# Substitutions in an antibody Fv against a bacterial HTH cro/C1-type domain-containing protein

Target sequence: MPIDDLTALGQKMREARKGKSLTQQELSDLSHVSVKQIAKIEKGQMNPSFLILKALAKVLPISLDSLINPDVSPEDEGAGQMKMLYCSCPSEMRETLLHHTQETMKELTELSEKFETN

Starting Fv: VH: EVQLLESGGGLVQPGGSLRLSCAASGFTSDDILDSWVRQAPGKGLEWVSSIEWDGSNIYYADSVKGRFTISRDNSKNTLYLQMNSLRAEDTAVYYCARIDFSTKPDGGDMNVWGQGTTVTVSS VL: QAVLTQPASLSASPGASASLTCTLRSGINVGEYTIYWYQQKPGSPPQYLLRYLSDSIKQQGSGVPSRFSGSKDASANAGILLISGLQSEDEADYYCMIIYNGKWVFGGGTKLTVL

Computed backbone of the complex, before any changes:
Amino acid sequence: MPIDDLTALGQKMREARKGKSLTQQELSDLSHVSVKQIAKIEKGQMNPSFLILKALAKVLPISLDSLINPDVSPEDEGAGQMKMLYCSCPSEMRETLLHHTQETMKELTELSEKFETN
Amino acid sequence: EVQLLESGGGLVQPGGSLRLSCAASGFTSDDILDSWVRQAPGKGLEWVSSIEWDGSNIYYADSVKGRFTISRDNSKNTLYLQMNSLRAEDTAVYYCARIDFSTKPDGGDMNVWGQGTTVTVSS
Amino acid sequence: QAVLTQPASLSASPGASASLTCTLRSGINVGEYTIYWYQQKPGSPPQYLLRYLSDSIKQQGSGVPSRFSGSKDASANAGILLISGLQSEDEADYYCMIIYNGKWVFGGGTKLTVL
């Protein structure tokens, strides 16, 4: 990965670690990746192997897709958010969720057409 | 030993603005999370906002998003909270608090709090 | 549904033990989160007591007596603050906190009365 990609990975990993309330030592204990390696990765000073990334991703909610595809459009980000909402919805309620979303989309489309003349 | 001292509270009318400061004394690591936490009279603790030492990640409670801005000046070791469009429900004691993720298990305190500064929003 | 739930009050006798609970919302596993505990007396800021993730990953606050300890009850999905040998100065409000999705989430607090 280019040096810019290593900095982005490190910042994303550090955000995820602190979001789980872990020190570097605690992440090391849970992931079995050394504290020294974690510190270097977070500073963008190490290109971690796939096995190291896999071990860290089992503990931290890191999305490798967003690192690989940094030009994700707002639509793609919103699609991911919608997927998470849908998947977290109980299966028997998912048709109701889709219906309300469809009705909301009709309202937004009507509103958008109204403002296009401005 | 890190100590935090808030300032900048006061009485302000609805719609007004205030800027709170939190001065830190002592050594500061680059693995901290600094936060503002408020407490309305007779109520519990409510988190407001957090920022990392280098400003790379910033977080806001939904109730203040768009109105409050957290920032820091590392040259002065000072945390700020710019509060705009203040409302009566923003009336509270505002604390700054720090979690230092470099703290050893039996070392100094991982979490340190200031004494608080009072913000009153009233007409 | 609140992320963290604490009972509003708890009473216990001097010399006894108090077990303060902090229950996480269904779907959030207590085993995955460090529970921070704070004590607050009237007119004072909160004071950090301790944090607990596991017996191997925990930290006692500076000057906090060893009679304060943290644990978890996995079957109840709860963090626990145990205060043994209760003294009158332990009468206070107690808050739990986790960092959840980057945000600090506090419980509603428990008022401990030592009778």

The site covered target residues Gln11 to Leu30, where two helical stretches are joined by a loop of Ser21, Leu22 and Thr23. Antibody residues carry H: or L: for the heavy or light chain, target residues have no prefix, and numbering is sequential along each chain. All structures and binding outcomes here were computed, not measured.

In the starting model, H:Asp31 formed salt bridges with Arg17 and Lys18, while H:Glu52 and H:Asp54 paired with Arg14. H:Phe101, L:Thr34 and L:Tyr36 gathered around Ser21, and L:Ile99 lay against Gly19. L:Glu32 paired with Lys20, and the framework residue L:Arg51 with Glu26. Each trial was built on and compared with the best design so far, called the reference.

## The heavy-chain loops at Arg14 and Thr23

Trial 1 changed H:Glu52 to Asn and H:Thr103 to Asp, and the predicted grip on the target tightened. In CDR-H3, the threonine had made no steady contact, whereas the aspartate hydrogen-bonded to Thr23 and the Gln25 backbone and rested against Gln25. A carboxylate often suits such a spot at the start of a helix, where backbone NH groups lack partners.

In CDR-H2, H:Asn52 gave up the Arg14 salt bridge and only grazed Lys18. The pose shifted: H:Asp54 also lost Arg14, H:Asp30 and H:Asp31 picked it up, and L:Ile99 eased off Gly19. Neither substitution was tested alone, and both went into the new reference.

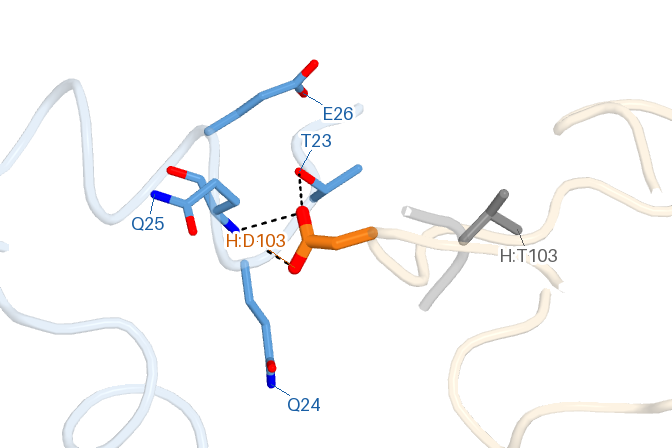
H:Thr103 (gray) to Asp (orange), with target residues Thr23, Gln24, Gln25 and Glu26 in blue. Dashes in these pictures mark polar contacts in a single prediction; the text counts only contacts that most of the models share.

In trial 2, once H:Asp31 was changed to Ser, the Fv was predicted to bind far more loosely. This CDR-H1 aspartate had bridged Arg14, Arg17 and Lys18, a basic cluster whose charge a small neutral hydroxyl presumably could not offset. The variant gave no reliable pose, so its contacts were unknown.

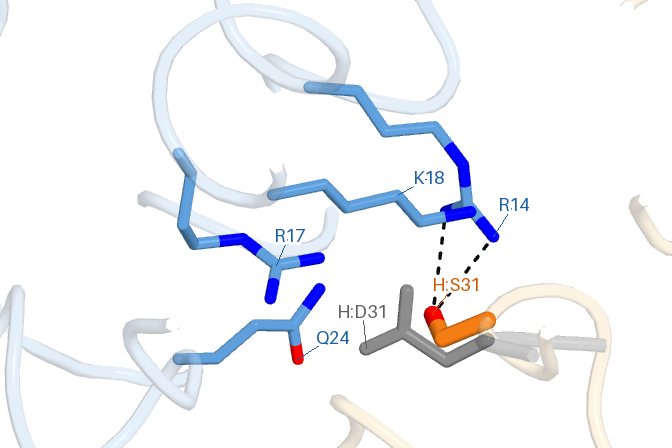
H:Asp31 to Ser, with Arg14, Arg17, Lys18 and Gln24.

Trial 3 changed H:Asp103 to Leu, and computationally this Fv bound less favorably than the reference. Leucine only brushed Thr23, and the hydrogen bonds to Thr23 and the Gln25 backbone were gone. Since leucine is branched much like aspartate, the polar end of the side chain was probably what mattered.

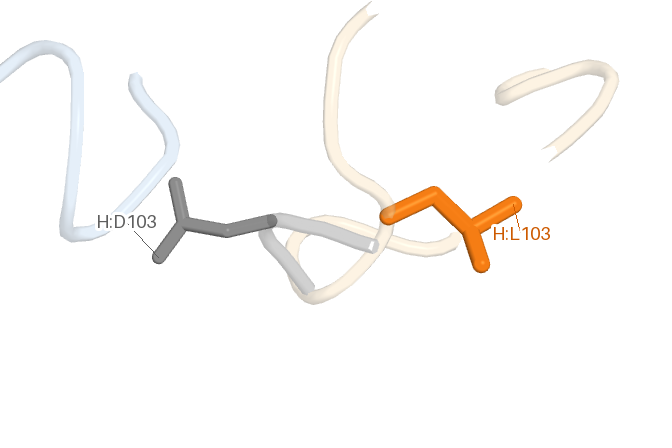
H:Asp103 to Leu, with the old binder laid onto the new pose and no target residue near enough to draw.

With H:Asp31 to Trp and L:Ile99 to Tyr in trial 4, the modelled complex seemed far more loosely bound. The first substitution removed the charge facing the basic cluster, and the second enlarged a CDR-L3 residue that had lightly touched Lys18, Gly19 and Ser21. Lost salt bridges and crowding were both plausible, but no trustworthy pose emerged and the two effects could not be separated.

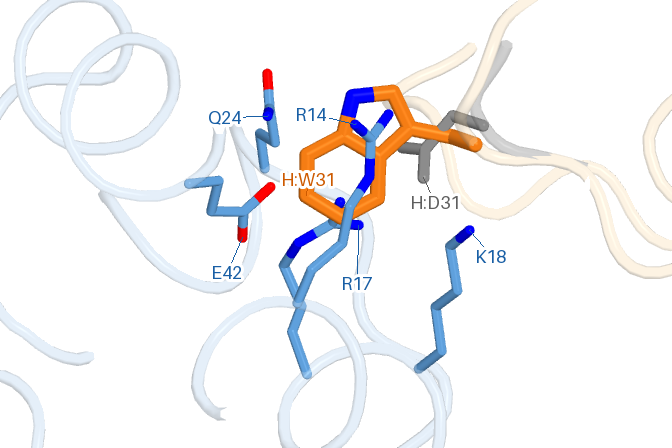
H:Asp31 to Trp, with the variant laid onto the earlier design's pose beside Arg14, Arg17, Lys18, Gln24 and Glu42.

## The Glu15 to Gln25 stretch

Trial 5 changed L:Gly102 to Tyr, and the computed grip tightened. The glycine in CDR-L3 had no lasting contact, while the tyrosine packed against Glu15 and Gly19. A glycine in a helix, such as Gly19, leaves room for a ring to approach, and covering that surface probably outweighed the loss of a hydrogen bond from L:Thr34 to the Lys20 backbone. This variant became the reference.

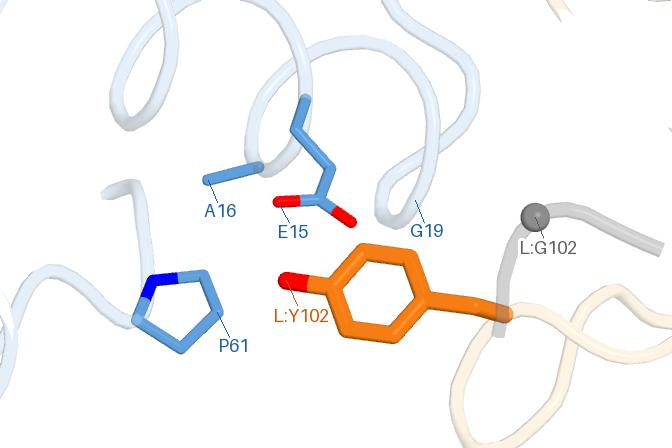
L:Gly102 to Tyr, with Glu15, Ala16, Gly19 and Pro61.

Once trial 6 had changed H:Asp103 to His and L:Glu32 to Tyr, the Fv was expected to bind much more loosely. Histidine kept none of the aspartate's hold on Thr23 and Gln25. L:Tyr32 retained the glutamate's backbone hydrogen bond to Lys20. The contacts therefore pointed toward H:103, although the light-chain substitution may have contributed.

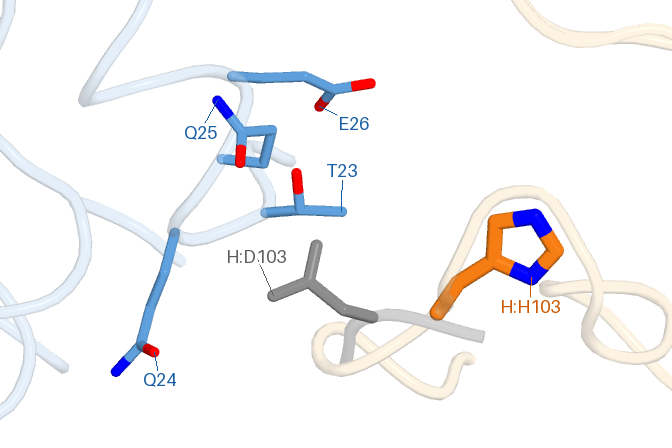
H:Asp103 to His, with Thr23, Gln24, Gln25 and Glu26.

Trial 7 combined H:Asp31 to Gln with L:Gly27 to Asn, and its computed binding compared unfavorably with the reference. Glutamine offered a hydrogen bond to Arg17 in place of salt bridges across the basic cluster, suggesting that polarity was a poor substitute for charge. L:Gly27 had skimmed Cys87 and Ser88, and the asparagine found no stable partner, so its share of the outcome remained unknown.

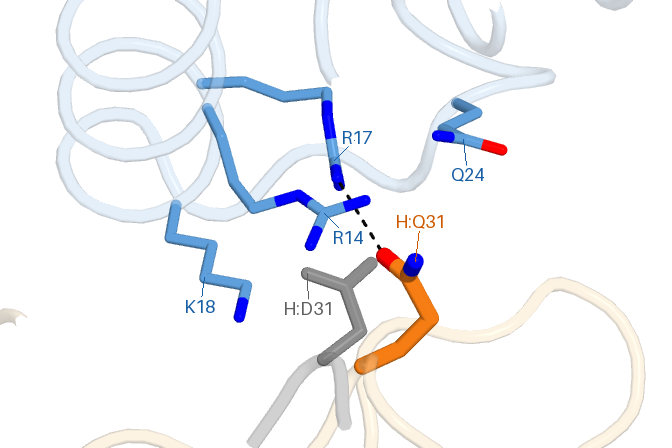
H:Asp31 to Gln, with Arg14, Arg17, Lys18 and Gln24.

With H:Asp103 to Asn in trial 8, the predicted complex seemed more loosely bound. Asparagine kept the hydrogen bond to the Gln25 backbone but lost the one to Thr23, along with the packing against Gln25. A backbone hydrogen bond gained between H:Ile32 and Lys18 did not compensate. Because the two side chains are nearly the same size, this suggested a preference for the carboxylate itself.

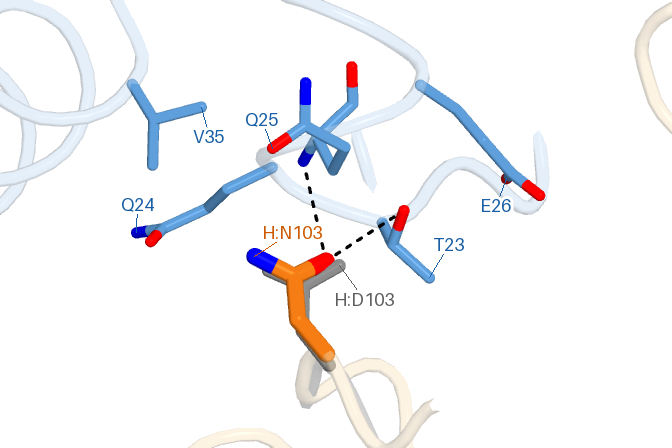
H:Asp103 to Asn, with Thr23, Gln24, Gln25, Glu26 and Val35.

## The helix face at Glu15 and the adjoining loop

Trial 9 changed H:Asn57 to Phe, and the modelled grip tightened. The CDR-H2 asparagine had both hydrogen-bonded to and packed against Glu15, and phenylalanine kept only the packing. Around it, H:Asn52 gained a hydrogen bond to Glu15, H:Tyr59 lost its own, and L:Tyr102 moved off that residue. Lys18 gained packing from H:Leu33 and a backbone hydrogen bond from H:Ile32. The benefit may have come from this resettling as much as from the ring. H:Phe57 joined the reference.

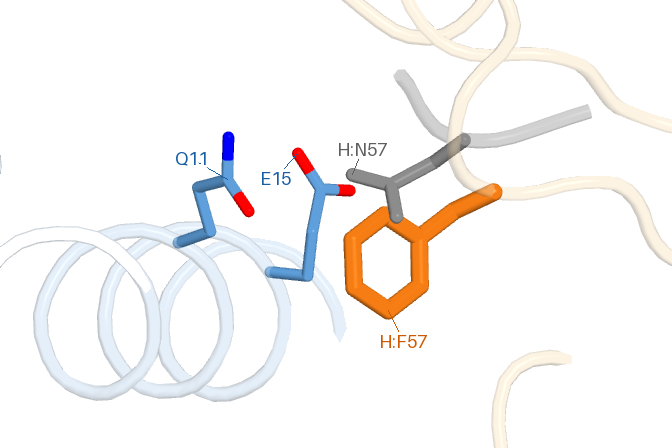
H:Asn57 to Phe, with Gln11 and Glu15.

After L:Tyr102 was changed to Met in trial 10, the Fv was predicted to bind about as before. Tyrosine had covered Ala16 and Gly19, and methionine covered Glu15 and Gly19. H:Tyr59 replaced H:Asn52 as a partner of Glu15, and H:Leu33 left Lys18. A sizeable, largely nonpolar side chain over Gly19 seemed sufficient, with or without a ring. The reference kept tyrosine.

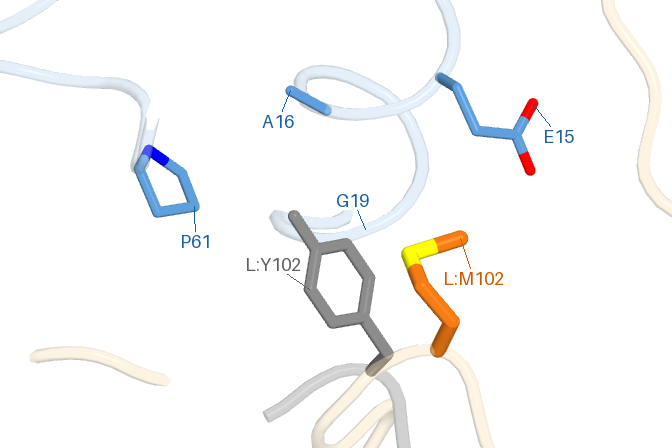
L:Tyr102 to Met, with Glu15, Ala16, Gly19 and Pro61.

Trial 11 changed L:Thr34 to Tyr, and computationally the Fv bound far less favorably than the reference. The CDR-L1 threonine had packed only against Ser21, whereas tyrosine also reached Leu22 and Glu26 and hydrogen-bonded to the latter. L:Arg51 gained a bond to the Ser21 backbone, H:Tyr59 and L:Tyr102 engaged Glu15 in place of H:Asn52, and H:Leu33 lost Lys18. These contacts did not explain so large a drop, a reminder that touching more of the target need not help.

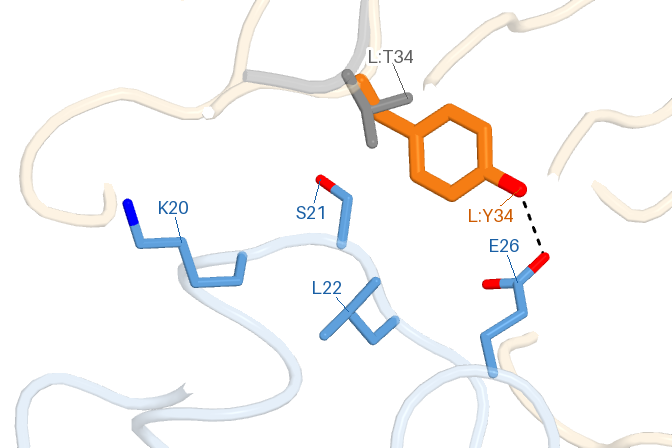
L:Thr34 to Tyr, with Lys20, Ser21, Leu22 and Glu26.

With H:Leu33 to Arg in trial 12, the modelled complex seemed about as tightly bound. Packing against Lys18 was exchanged for a salt bridge with Glu15. H:Tyr59 again took over from H:Asn52 at Glu15, and H:Phe57 reached Gln11. The new ion pair perhaps only repaid the lost packing and the cost of shedding water. Leucine stayed.

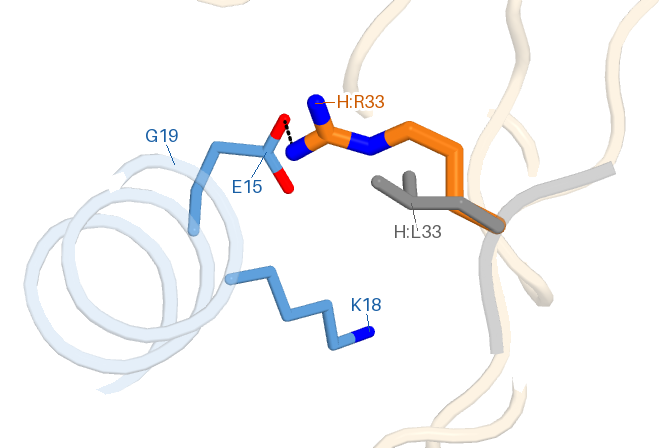
H:Leu33 to Arg, with Glu15, Lys18 and Gly19.

## CDR-L3 and CDR-H3 at Gly19 and Thr23

Trial 13 changed L:Ile99 to Gly, and the predicted grip loosened sharply. Isoleucine had rested on Gly19, and without it the Fv could not be placed with confidence. Removing the side chain may have left a cavity or made CDR-L3 too flexible.

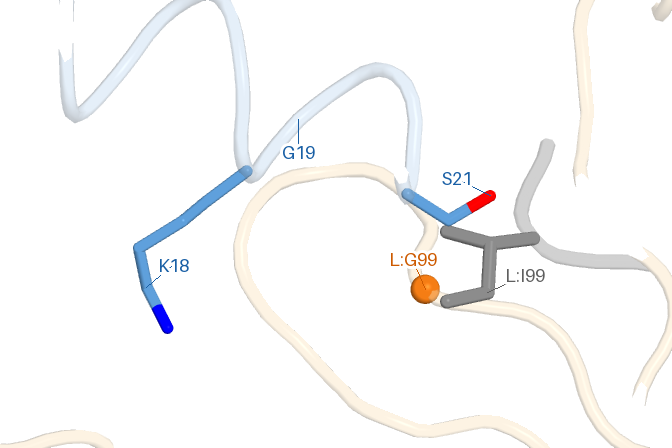
L:Ile99 to Gly, with Lys18, Gly19 and Ser21.

Once trial 14 had changed H:Asp103 to Lys and L:Ile99 to Val, the Fv was expected to bind more loosely. Valine preserved the packing against Gly19, and L:Arg51 gained a hydrogen bond to the Ser21 backbone. Lysine, however, lost the aspartate's bonds and merely grazed Thr23. The charge reversal was the likelier cause, though it was not tested alone.

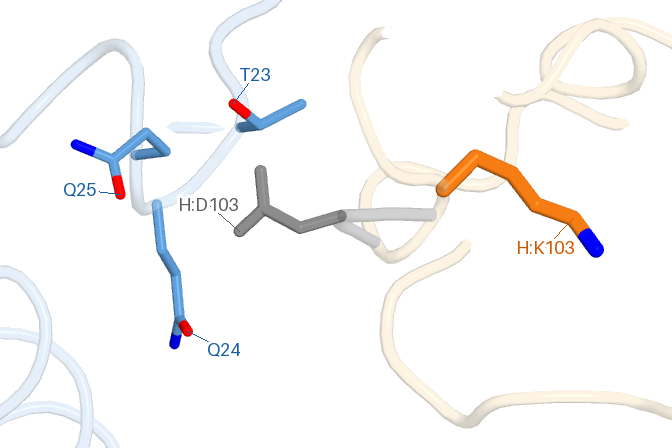
H:Asp103 to Lys, with Thr23, Gln24 and Gln25.

Trial 15 changed H:Ser102 to Asp, and computed binding was far less favorable than for the reference. Serine had only just reached Thr23, and aspartate made no steady contact. H:Leu33 and H:Asn52 lost their packing against Lys18 and Glu15 respectively, while H:Phe57 gained Gln11 and L:Tyr102 gained Glu15. These small exchanges left the size of the drop unexplained, although an unpaired charge beside H:Asp103 might have disturbed the loop.

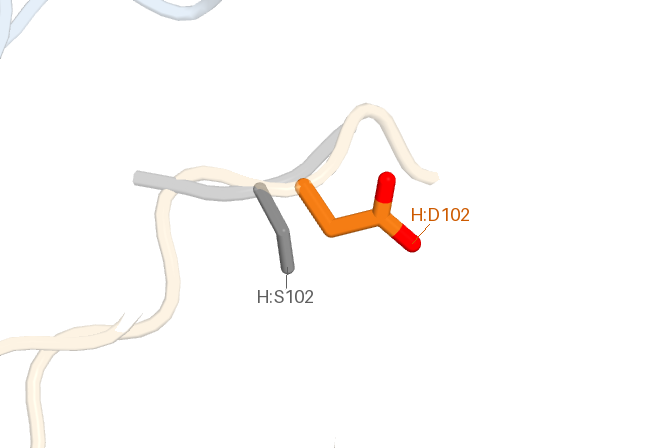
H:Ser102 to Asp, with no target residue close enough to draw.

## The interface as a whole

The best design came from trial 9 and carried H:Glu52 to Asn, H:Asn57 to Phe, H:Thr103 to Asp and L:Gly102 to Tyr. It was predicted to bind far better than the start, with a confidently modelled interface.

Final Fv: VH: EVQLLESGGGLVQPGGSLRLSCAASGFTSDDILDSWVRQAPGKGLEWVSSINWDGSFIYYADSVKGRFTISRDNSKNTLYLQMNSLRAEDTAVYYCARIDFSDKPDGGDMNVWGQGTTVTVSS VL: QAVLTQPASLSASPGASASLTCTLRSGINVGEYTIYWYQQKPGSPPQYLLRYLSDSIKQQGSGVPSRFSGSKDASANAGILLISGLQSEDEADYYCMIIYNYKWVFGGGTKLTVL

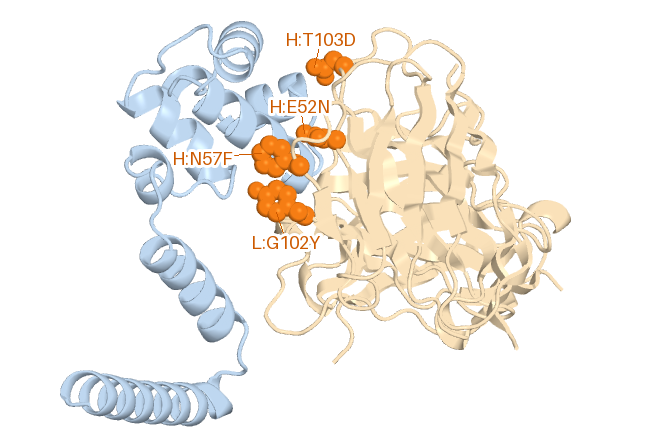
The final complex, with the target in pale blue, the binder in pale orange and side chains that differ from the start as orange spheres.

The predictions favored two acidic anchors. H:Asp31 faced Arg14, Arg17 and Lys18, supported by H:Asp30, while H:Asp103 met Thr23 and the Gln25 backbone. Every variant that replaced either anchor had weaker predicted binding, even with the close analogue asparagine at H:103.

Between the anchors, the models favored nonpolar cover: phenylalanine at H:57 against Glu15, with isoleucine at L:99 and tyrosine or methionine at L:102 over Gly19. H:33 accepted either leucine or arginine. H:Phe101 and L:Tyr36 at Ser21, and L:Arg51 and L:Ile57 at Glu26, also lined the interface but were never varied.

The predictions argued against neutralizing or reversing either anchor, stripping L:99 to glycine, replacing the compact L:Thr34 with tyrosine, or adding an aspartate at H:102, where it had no partner.